# Editing a helical minibinder against a DUF2027 protein

A tyrosine on one of the target's strands lay in the middle of this site, with successive turns of the binder's first helix resting against it. The target was a DUF2027 domain-containing protein from Sphingobacteriaceae, possibly just one domain of it, and the binder had 70 residues. All structures and binding effects here came from computation, not experiment.

Target sequence: MSKYKLGDFVRLVEEDAEGYITAILNDGMIAVTGEDGFEIPVPATKVTLVYGKMDTEEDKRSEEAQVPQAEFKNEGIYLAITGDPKQGLVEFFVVNESSYQLMFAMNTKKADQIKGEFSGQITAHAAEKIYTANAASIGNWPVFNFQLLFFSKNLLDVKKPLIYDKKIRPVDLSTSKKEVPVLGMKAWIFRLDEEEAKIDTDKLQEHFFSHRPNKK

Starting binder: SLYAIVKALYKEAMRFLKIVSRQSFRLKQRAGGNTGTPSYQREMRELDDKIRYYIAEIHKYREMLEALAQ

A model of the two together, with the target as the first chain:
């Protein structure tokens, strides 16, 4: 099924185009991205690996090349909802753009009932499917309670656990979907790890930005 | 211009993706099918982490370029 992985350099069989696999999609499809930034979804059966044809000189240069250590990202946790509401079901993902490994639980809360729906771990720069819901009943969706712990072998400071409740309203899915880099798909995105006081609404309590930076 | 800056960041991310992608391919070739060792698995995981990082950067910059082109 999947003889290709993210980052493979491939050439399209039916076109004179090359690029890197930047997403593994459903139904045997992959996304291939070229230098110009154009991303093309294609069947995995319609590409070939390029590196099997490269010579030893390029291999030696790549071994000697230095790649900076990726900068540690201490934030970027999202709920992503994807799928076609007209087809009935939508899928929920927790997307981890941070450099932490997450230990994670999600519960649903409805009419005083609380039910565990998912528990597990999510690696850095990855996503996990956690839930599926019927889009036709969005007004009856529960409140989603998220509980996260952050782990890194390289961590010098302790990051506080995150506990966050999210209610999805119909208007939240009336906007355009956005590209989600970690998924390689478009989804509606909701930030779970808000930076403090990102508000311009005024519930700003007395402009307390002086002691809590606002990312905006 | 901001578009030019983001375009340069995109190209740099693509350059690093190319390097790490090739390092990953070469590690696989050196293993010659012996991919069960802890050393190989650790090294490949580190390369895969970098690959995912630069892919996410590429997607981010592409979105920015699209927004700036409007």
């Amino acid at each position: 099924m999947s003889k290709y992985k993210l980052g493979d350099f491939v050439r399209l069989v039916e076109e004179d185009a090359e690029g890197y696999i930047t997403a593994i999609l459903n139904d045997g499809m992959i996304a291939v991205t070229g230098e110009d930034g154009f991303e093309i979804p294609v069947p995995a059966t319609k590409v070939t690996l390029v590196y099997g044809k490269m010579d030893t000189e390029e291999d030696k240069r790549s071994e000697e090349a230095q790649v900076p250590q990726a900068e540690f990202k201490n934030e970027g946790i999202y709920l992503a909802i994807t799928g076609d509401p007209k087809q009935g079901l939508v899928e929920f993902f927790v997307v981890n753009e941070s450099s932490y490994q997450l230990m994670f639980a999600m519960n649903t809360k409805k009419a005083d009932q609380i039910k565990g729906e998912f528990s597990g771990q999510i690696t850095a720069h990855a996503a996990e499917k956690i839930y599926t819901a019927n889009a036709a009943s969005i007004g009856n969706w529960p409140v989603f309670n998220f509980q996260l712990l952050f782990f890194s072998k390289n961590l010098l400071d302790v990051k506080k656990p995150l506990i966050y409740d999210k209610k999805i309203r119909p208007v939240d899915l009336s906007t355009s979907k956005k590209e989600v880099p970690v998924l390689g798909m478009k989804a509606w995105i909701f930030r779970l790890d808000e930076e403090e006081a990102k508000i311009d609404t005024d519930k700003l309590q007395e402009h307390f930005f002086s002691h809590r930076p606002n990312k905006k | 211009s901001l578009y030019a800056i983001v375009k340069a960041l995109y190209k740099e991310a693509m350059r690093f993706l190319k390097i790490v992608s090739r390092q990953s391919f070469r590690l696989k070739q050196r293993a010659g099918g012996n991919t069960g060792t802890p050393s190989y698995q650790r090294e490949m995981r580190e390369l895969d982490d970098k690959i995912r990082y630069y892919i996410a950067e590429i997607h981010k910059y592409r979105e920015m370029l699209e927004a700036l082109a409007q």

That tyrosine, target Y20, met binder M14, L17, K18 and S21. Helix 1 also covered target V67 and P68 and faced an acidic target helix carrying E58, D59 and E63. Helix 2 lay across target L6, T22, H125 and P181. Each mutant was made from, and compared with, the best design so far, called the working design.

## E63A

Binder E63, on helix 2, only grazed target K178 and E179. Predicted affinity was higher with alanine, and the edit was kept. A63 rested against target E179, although binder H59 lost its hydrogen bond to target E39. Removing a negative charge beside another probably eased repulsion.

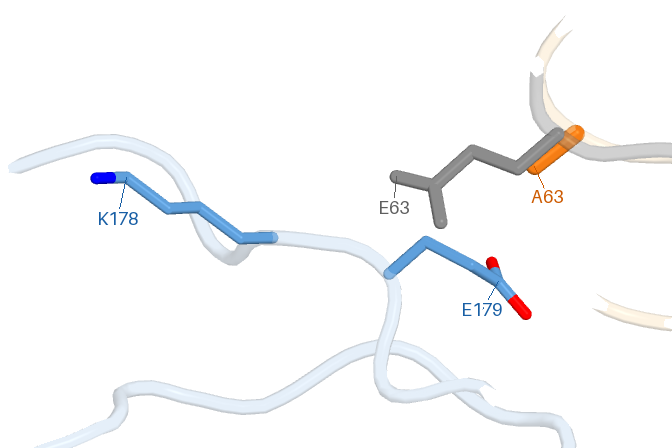
E63A beside target K178 and E179, with the old side chain gray, the new one orange and target residues blue. The close-ups each come from a single predicted structure, whose polar contacts are dashed; the description keeps to bonds found in a majority of the models.

## I51L, I55Y and A56V

On helix 2, I51 touched target L6, I55 touched target L6 and T22, and A56 met target P181 and V182. The mutant was far less likely to bind, by the model, and was dropped. It had no reliable placement. Added bulk at 55 or 56 may have crowded the interface.

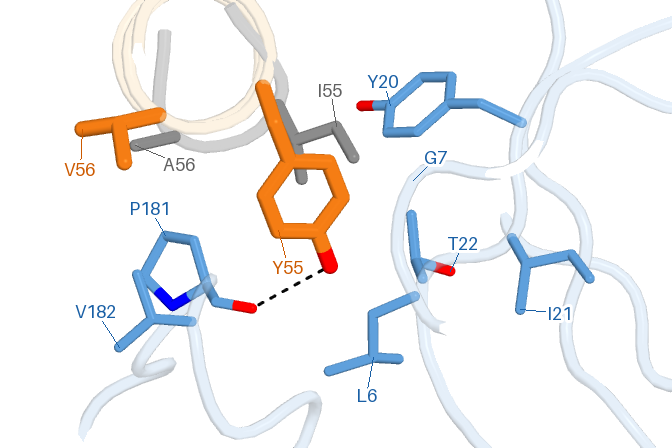
I55Y and A56V near target L6, T22, P181 and V182.

## S21K, R22M and R45F

Binder S21 hydrogen-bonded to the backbone of target G7 and touched target Y20, R22 lay against target M54, and R45 sat near the similarly charged target K153. Together the edits were predicted to be very harmful and were discarded. The binding geometry became uncertain, perhaps because lysine could not fit where serine had reached the backbone.

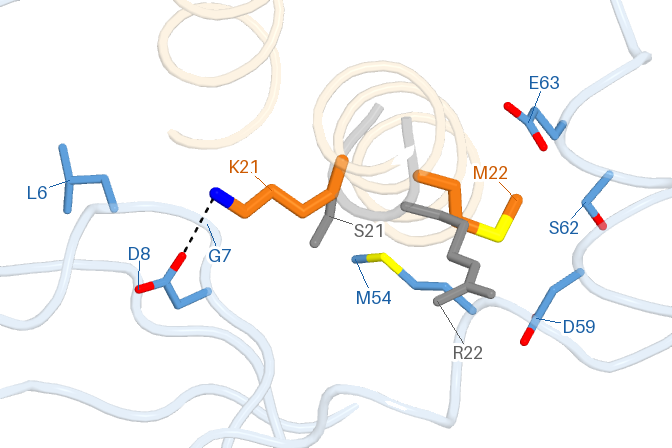
R22M and S21K near target G7, M54 and D59.

## Y10H, K60F and R62H

Binder Y10 hydrogen-bonded to the backbone of target G34, K60 touched target P181, and R62 formed a salt bridge with target E39. Predicted affinity was much lower, so the working design stood. The binder shifted: H10 only brushed target G37, F60 found no steady partner, and H62 touched target F38 without the salt bridge. Losing that charge pair may have contributed.

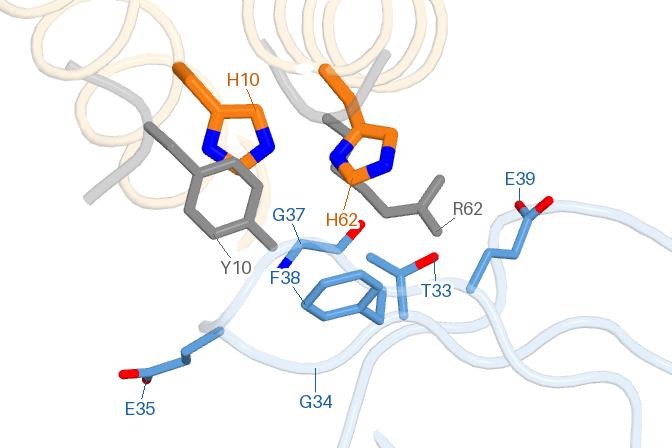
R62H and Y10H around target G34, G37, F38 and E39.

## Y10G, I55W and K60N

Binder Y10 met target G34 and G37, I55 sat against target L6 and T22, and K60 leaned on target P181. The model made binding far less likely, and the mutant was set aside. No dependable complex emerged. Tryptophan may have been too large at 55, while glycine tends to destabilize helices.

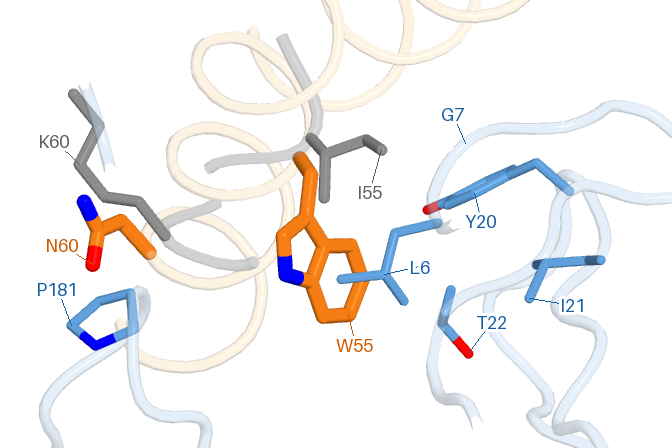
I55W and K60N near target L6, T22 and P181.

## F16Y

F16, on helix 1, covered target V67 and P68. Tyrosine was predicted to be harmless but no real help, and was not adopted here. Y16 touched the same pair, suggesting that the shared ring did the work.

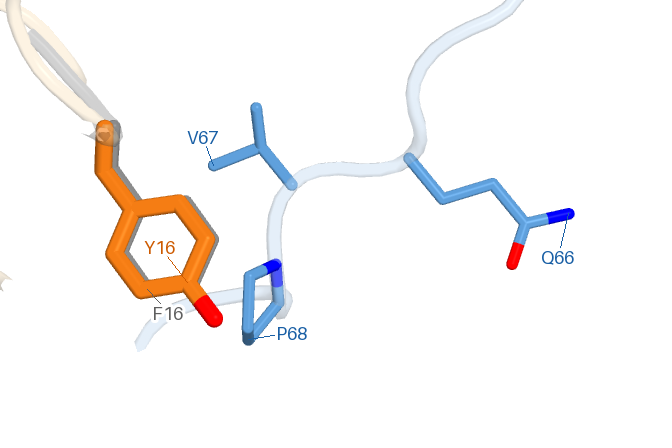
F16Y against target Q66, V67 and P68.

## D49E, I55V and H59N

Binder D49 skimmed target H125, I55 touched target L6 and T22, and H59 hydrogen-bonded to the target backbone at T22 and P181. The combination was predicted to be helpful and became the working design. E49 reached target A124, V55 kept its partners, and N59 preserved the backbone bonds. Binder R62 also gained a salt bridge with target E179. Smaller side chains may have let helix 2 settle better, though no edit was tested alone.

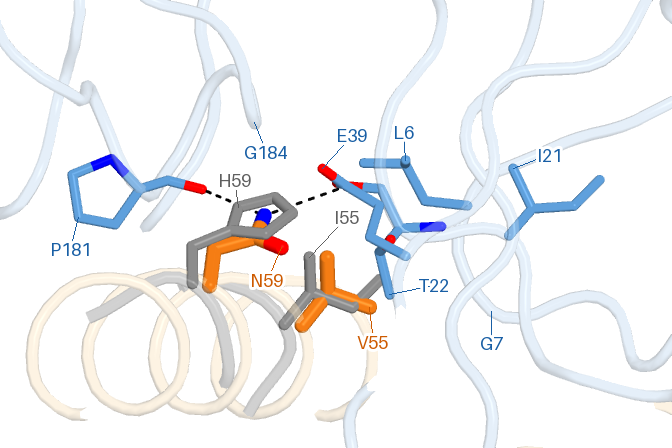
H59N and I55V beside target L6, T22 and P181.

## Q23F, S24Y and R26G

On helix 1, Q23 hydrogen-bonded to the backbone of target S62, S24 bonded to target K5, and R26 paired with target D59. Predicted affinity fell sharply, and none of the edits was retained. The model could not place the mutant with confidence. Aromatic rings and glycine were probably poor substitutes along this polar surface.

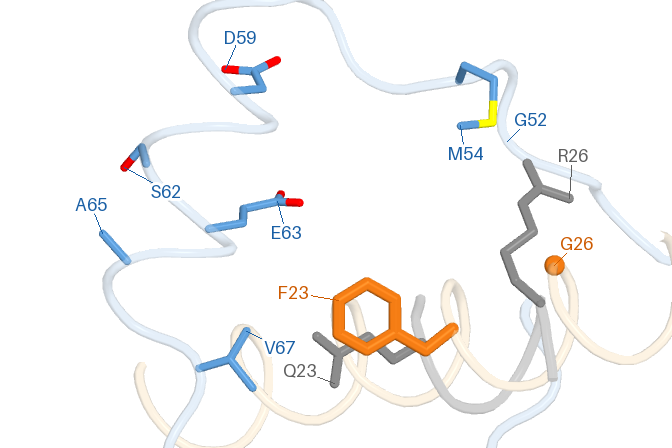
Q23F and R26G near target D59, S62 and E63.

## R26Q, R52L and N59F

Binder R26 paired with target D59, R52 hydrogen-bonded to target T123 and A124, and N59 bonded to target T22 and P181. This mutant was also rejected, being far less likely to bind by the model. Its position was unresolved. Leucine and phenylalanine side chains cannot form hydrogen bonds, which plausibly cost helix 2 its anchors.

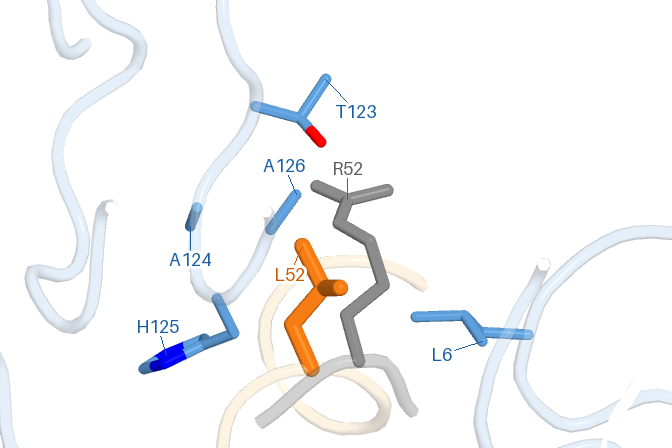
R52L beside target T123, A124, H125 and A126.

## Y10M, F16Q and N59R

Binder Y10 contacted target G34 and G37, F16 covered target V67 and P68, and N59 bridged target T22 and P181. The edits were predicted to be strongly harmful and were left behind. No trustworthy arrangement was found. Lost ring packing or an overlong arginine could have been responsible.

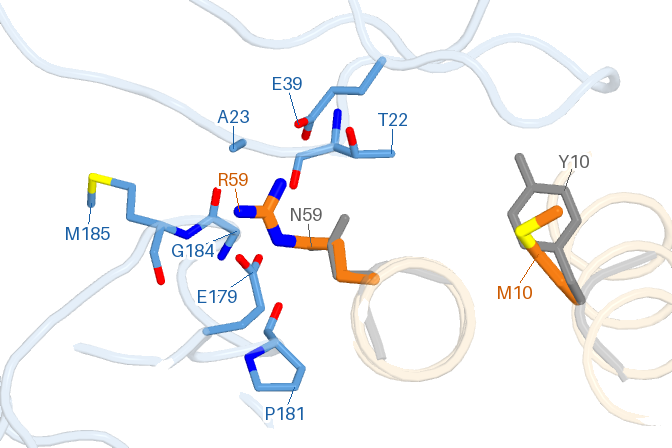
N59R and Y10M laid onto the earlier design's pose, near target T22, E39 and P181.

## F25W

F25, on helix 1, rested on target Y51. With tryptophan, predicted affinity was lower, so phenylalanine stayed. W25 still touched target Y51, but nearby contacts rearranged: binder K18 gained a salt bridge with target D59, while binder Q23 lost its bond to target S62. The larger ring may have nudged the helix in this sequence context.

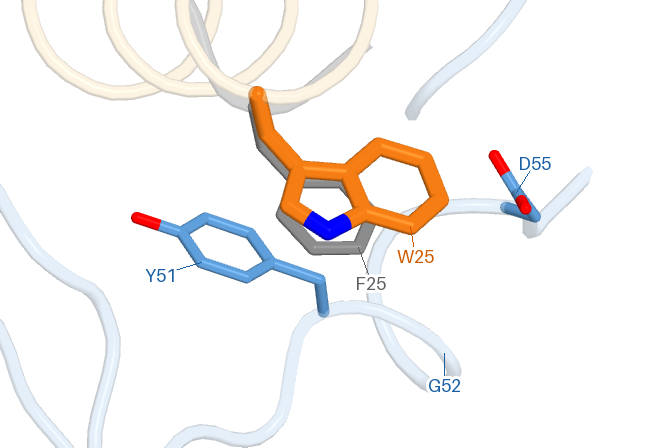
F25W beside target Y51 and G52.

## F16Y, V20L and R62K

Binder F16 touched target V67 and P68, V20 touched target V67, and R62 paired with target E39 and E179. The mutant was more likely to bind, by the model, and all three edits were carried forward. Y16 and L20 kept the same partners, while K62 held the salt bridge to target E39 and hydrogen-bonded to target T33. Since F16Y alone had been neutral, fuller packing by leucine or the fit of lysine seemed the likelier explanation.

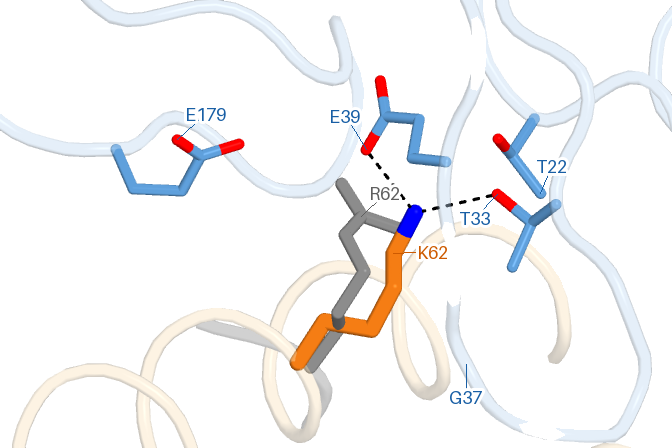
R62K among target T33, E39 and E179.

## E49L, Y53L and A56F

On helix 2, E49 met target A124, Y53 lay on target A70 and H125, and A56 touched target P181 and V182. A large drop in predicted affinity left the working design unchanged. L49 scarcely reached target A124, L53 lost target H125, and F56 extended to target E97. Helix 1 lost some contacts too, so the bulk at 56 may have tilted the binder.

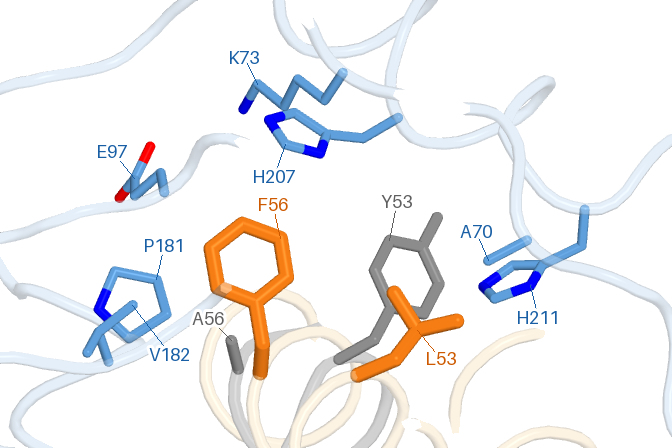
A56F and Y53L near target A70, E97, P181 and V182.

## A56S

Binder A56 sat against target P181 and V182. Serine left predicted affinity about the same, and alanine was retained. S56 made the same contacts, suggesting that a small side chain sufficed, with or without a hydroxyl.

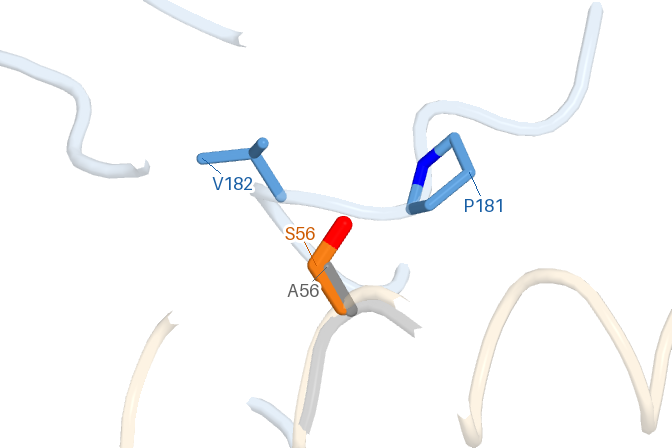
A56S against target P181 and V182.

## Y10H, R15S and F25W

Binder Y10 hydrogen-bonded to the target backbone at G34 and G37, R15 had no lasting contact, and F25 touched target Y51 and G52. Predicted affinity rose, making this mutant the working design. H10 touched target G37 without the hydrogen bonds, S15 remained free, and W25 kept its predecessor's partners. Binder N59 gained contact with target G184, and K62 with target E39.

These contacts did not clearly explain the gain. F25W alone had been predicted to be harmful, so either its effect depended on the surrounding sequence or the other edits outweighed it.

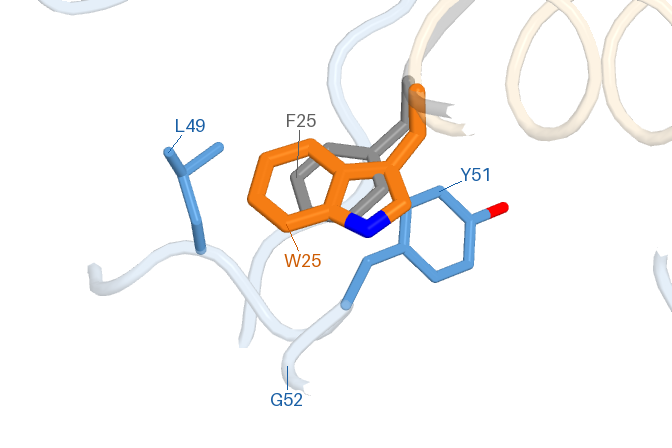
F25W near target L49, Y51 and G52.

## K7R, R26Q and N59T

Binder K7 grazed target D36, R26 formed a salt bridge with target E63, and N59 bonded to the target backbone at T22 and P181. The set was predicted to be very harmful and was not kept. R7 had no steady contact, Q26 traded the salt bridge for a backbone bond to target D59, and T59 merely touched target P181. The missing charge pair and lost bonds at 59 were both plausible causes.

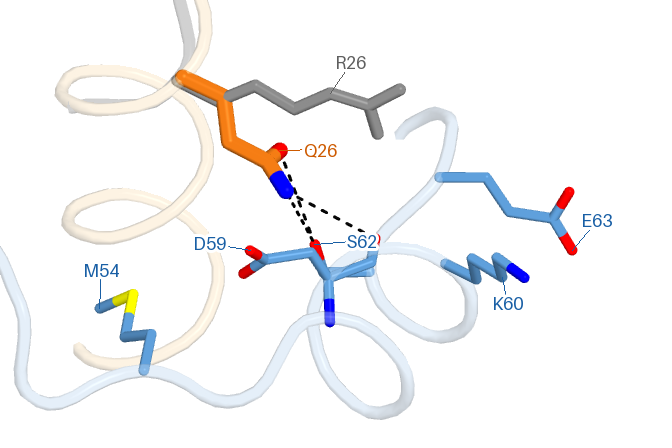
R26Q facing target M54, D59 and E63.

## H10Y, L17V and N59E

Binder H10 touched target G37, L17 lay on target Y20, and N59 linked target T22 and P181. By the model, binding became much less likely, and the working design stood. The mutant lacked a credible docking position. Tyrosine had served at 10 before, so suspicion fell on the shorter valine and on glutamate, which cannot ordinarily donate hydrogen bonds from its side chain.

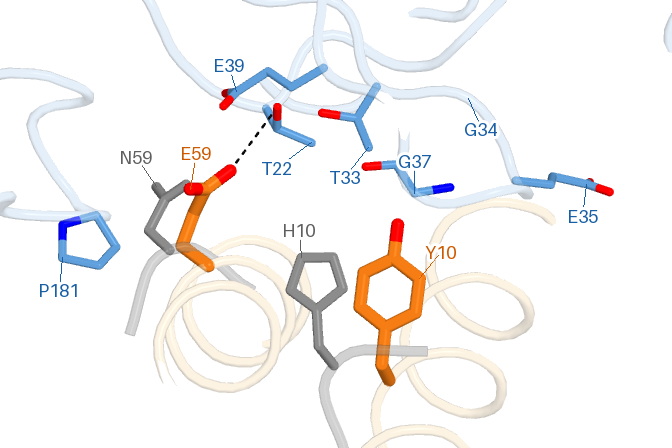
N59E and H10Y near target T22, G37, E39 and P181.

## L17S, Q23N and E49K

Binder L17 touched target Y20, Q23 bonded to the backbone of target S62, and E49 met target A124. Predicted affinity was far lower, and the edits were dropped. S17 hardly reached target Y20, N23 had no stable partner, and K49 only skimmed target T123 and H125. The shortened helix 1 side chains probably fell out of reach, though the charge reversal could also have mattered.

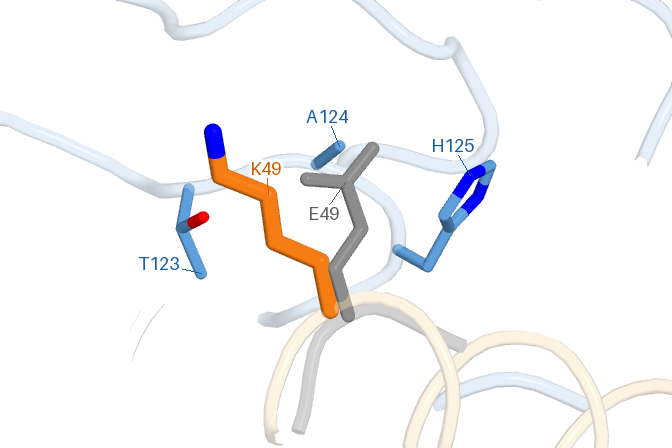
E49K near target T123, A124 and H125.

## The final design and what this target wants

The best design came from the Y10H, R15S and F25W mutant, which also carried F16Y, V20L, D49E, I55V, H59N, R62K and E63A. Its predicted affinity was far higher than the starting binder's, and its interface was modelled with confidence.

Final binder: SLYAIVKALHKEAMSYLKILSRQSWRLKQRAGGNTGTPSYQREMRELDEKIRYYVAEINKYKAMLEALAQ

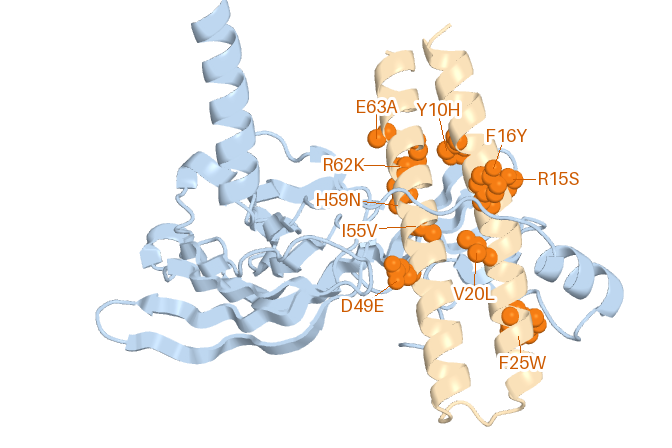
The final complex, with the target pale blue, the binder pale orange and side chains that differ from the start as orange spheres.

On helix 1, the predictions favored hydrophobic M14 and L17 against target Y20, with a small S21 reaching the backbone of target G7. An aromatic ring at 16 and an aliphatic side chain at 20 suited target V67, and a ring at 25 suited target Y51. The acidic target helix was met by positive R22 and R26 and a hydrogen-bonding Q23.

On helix 2, they favored R52 and Y53 around target H125, compact residues at 55 and 56, and asparagine or histidine at 59 to bond with the target backbone at T22 and P181. A positive charge at 62 complemented target E39, and alanine at 63 was preferred to glutamate beside target E179.

The predictions disfavored mutants that put large rings at 55 or 56, shortened 17 or 23, removed the charge at 26, or gave up the backbone bonds at 59. Those warnings all came from combined edits, so the share owed to each position remained an inference.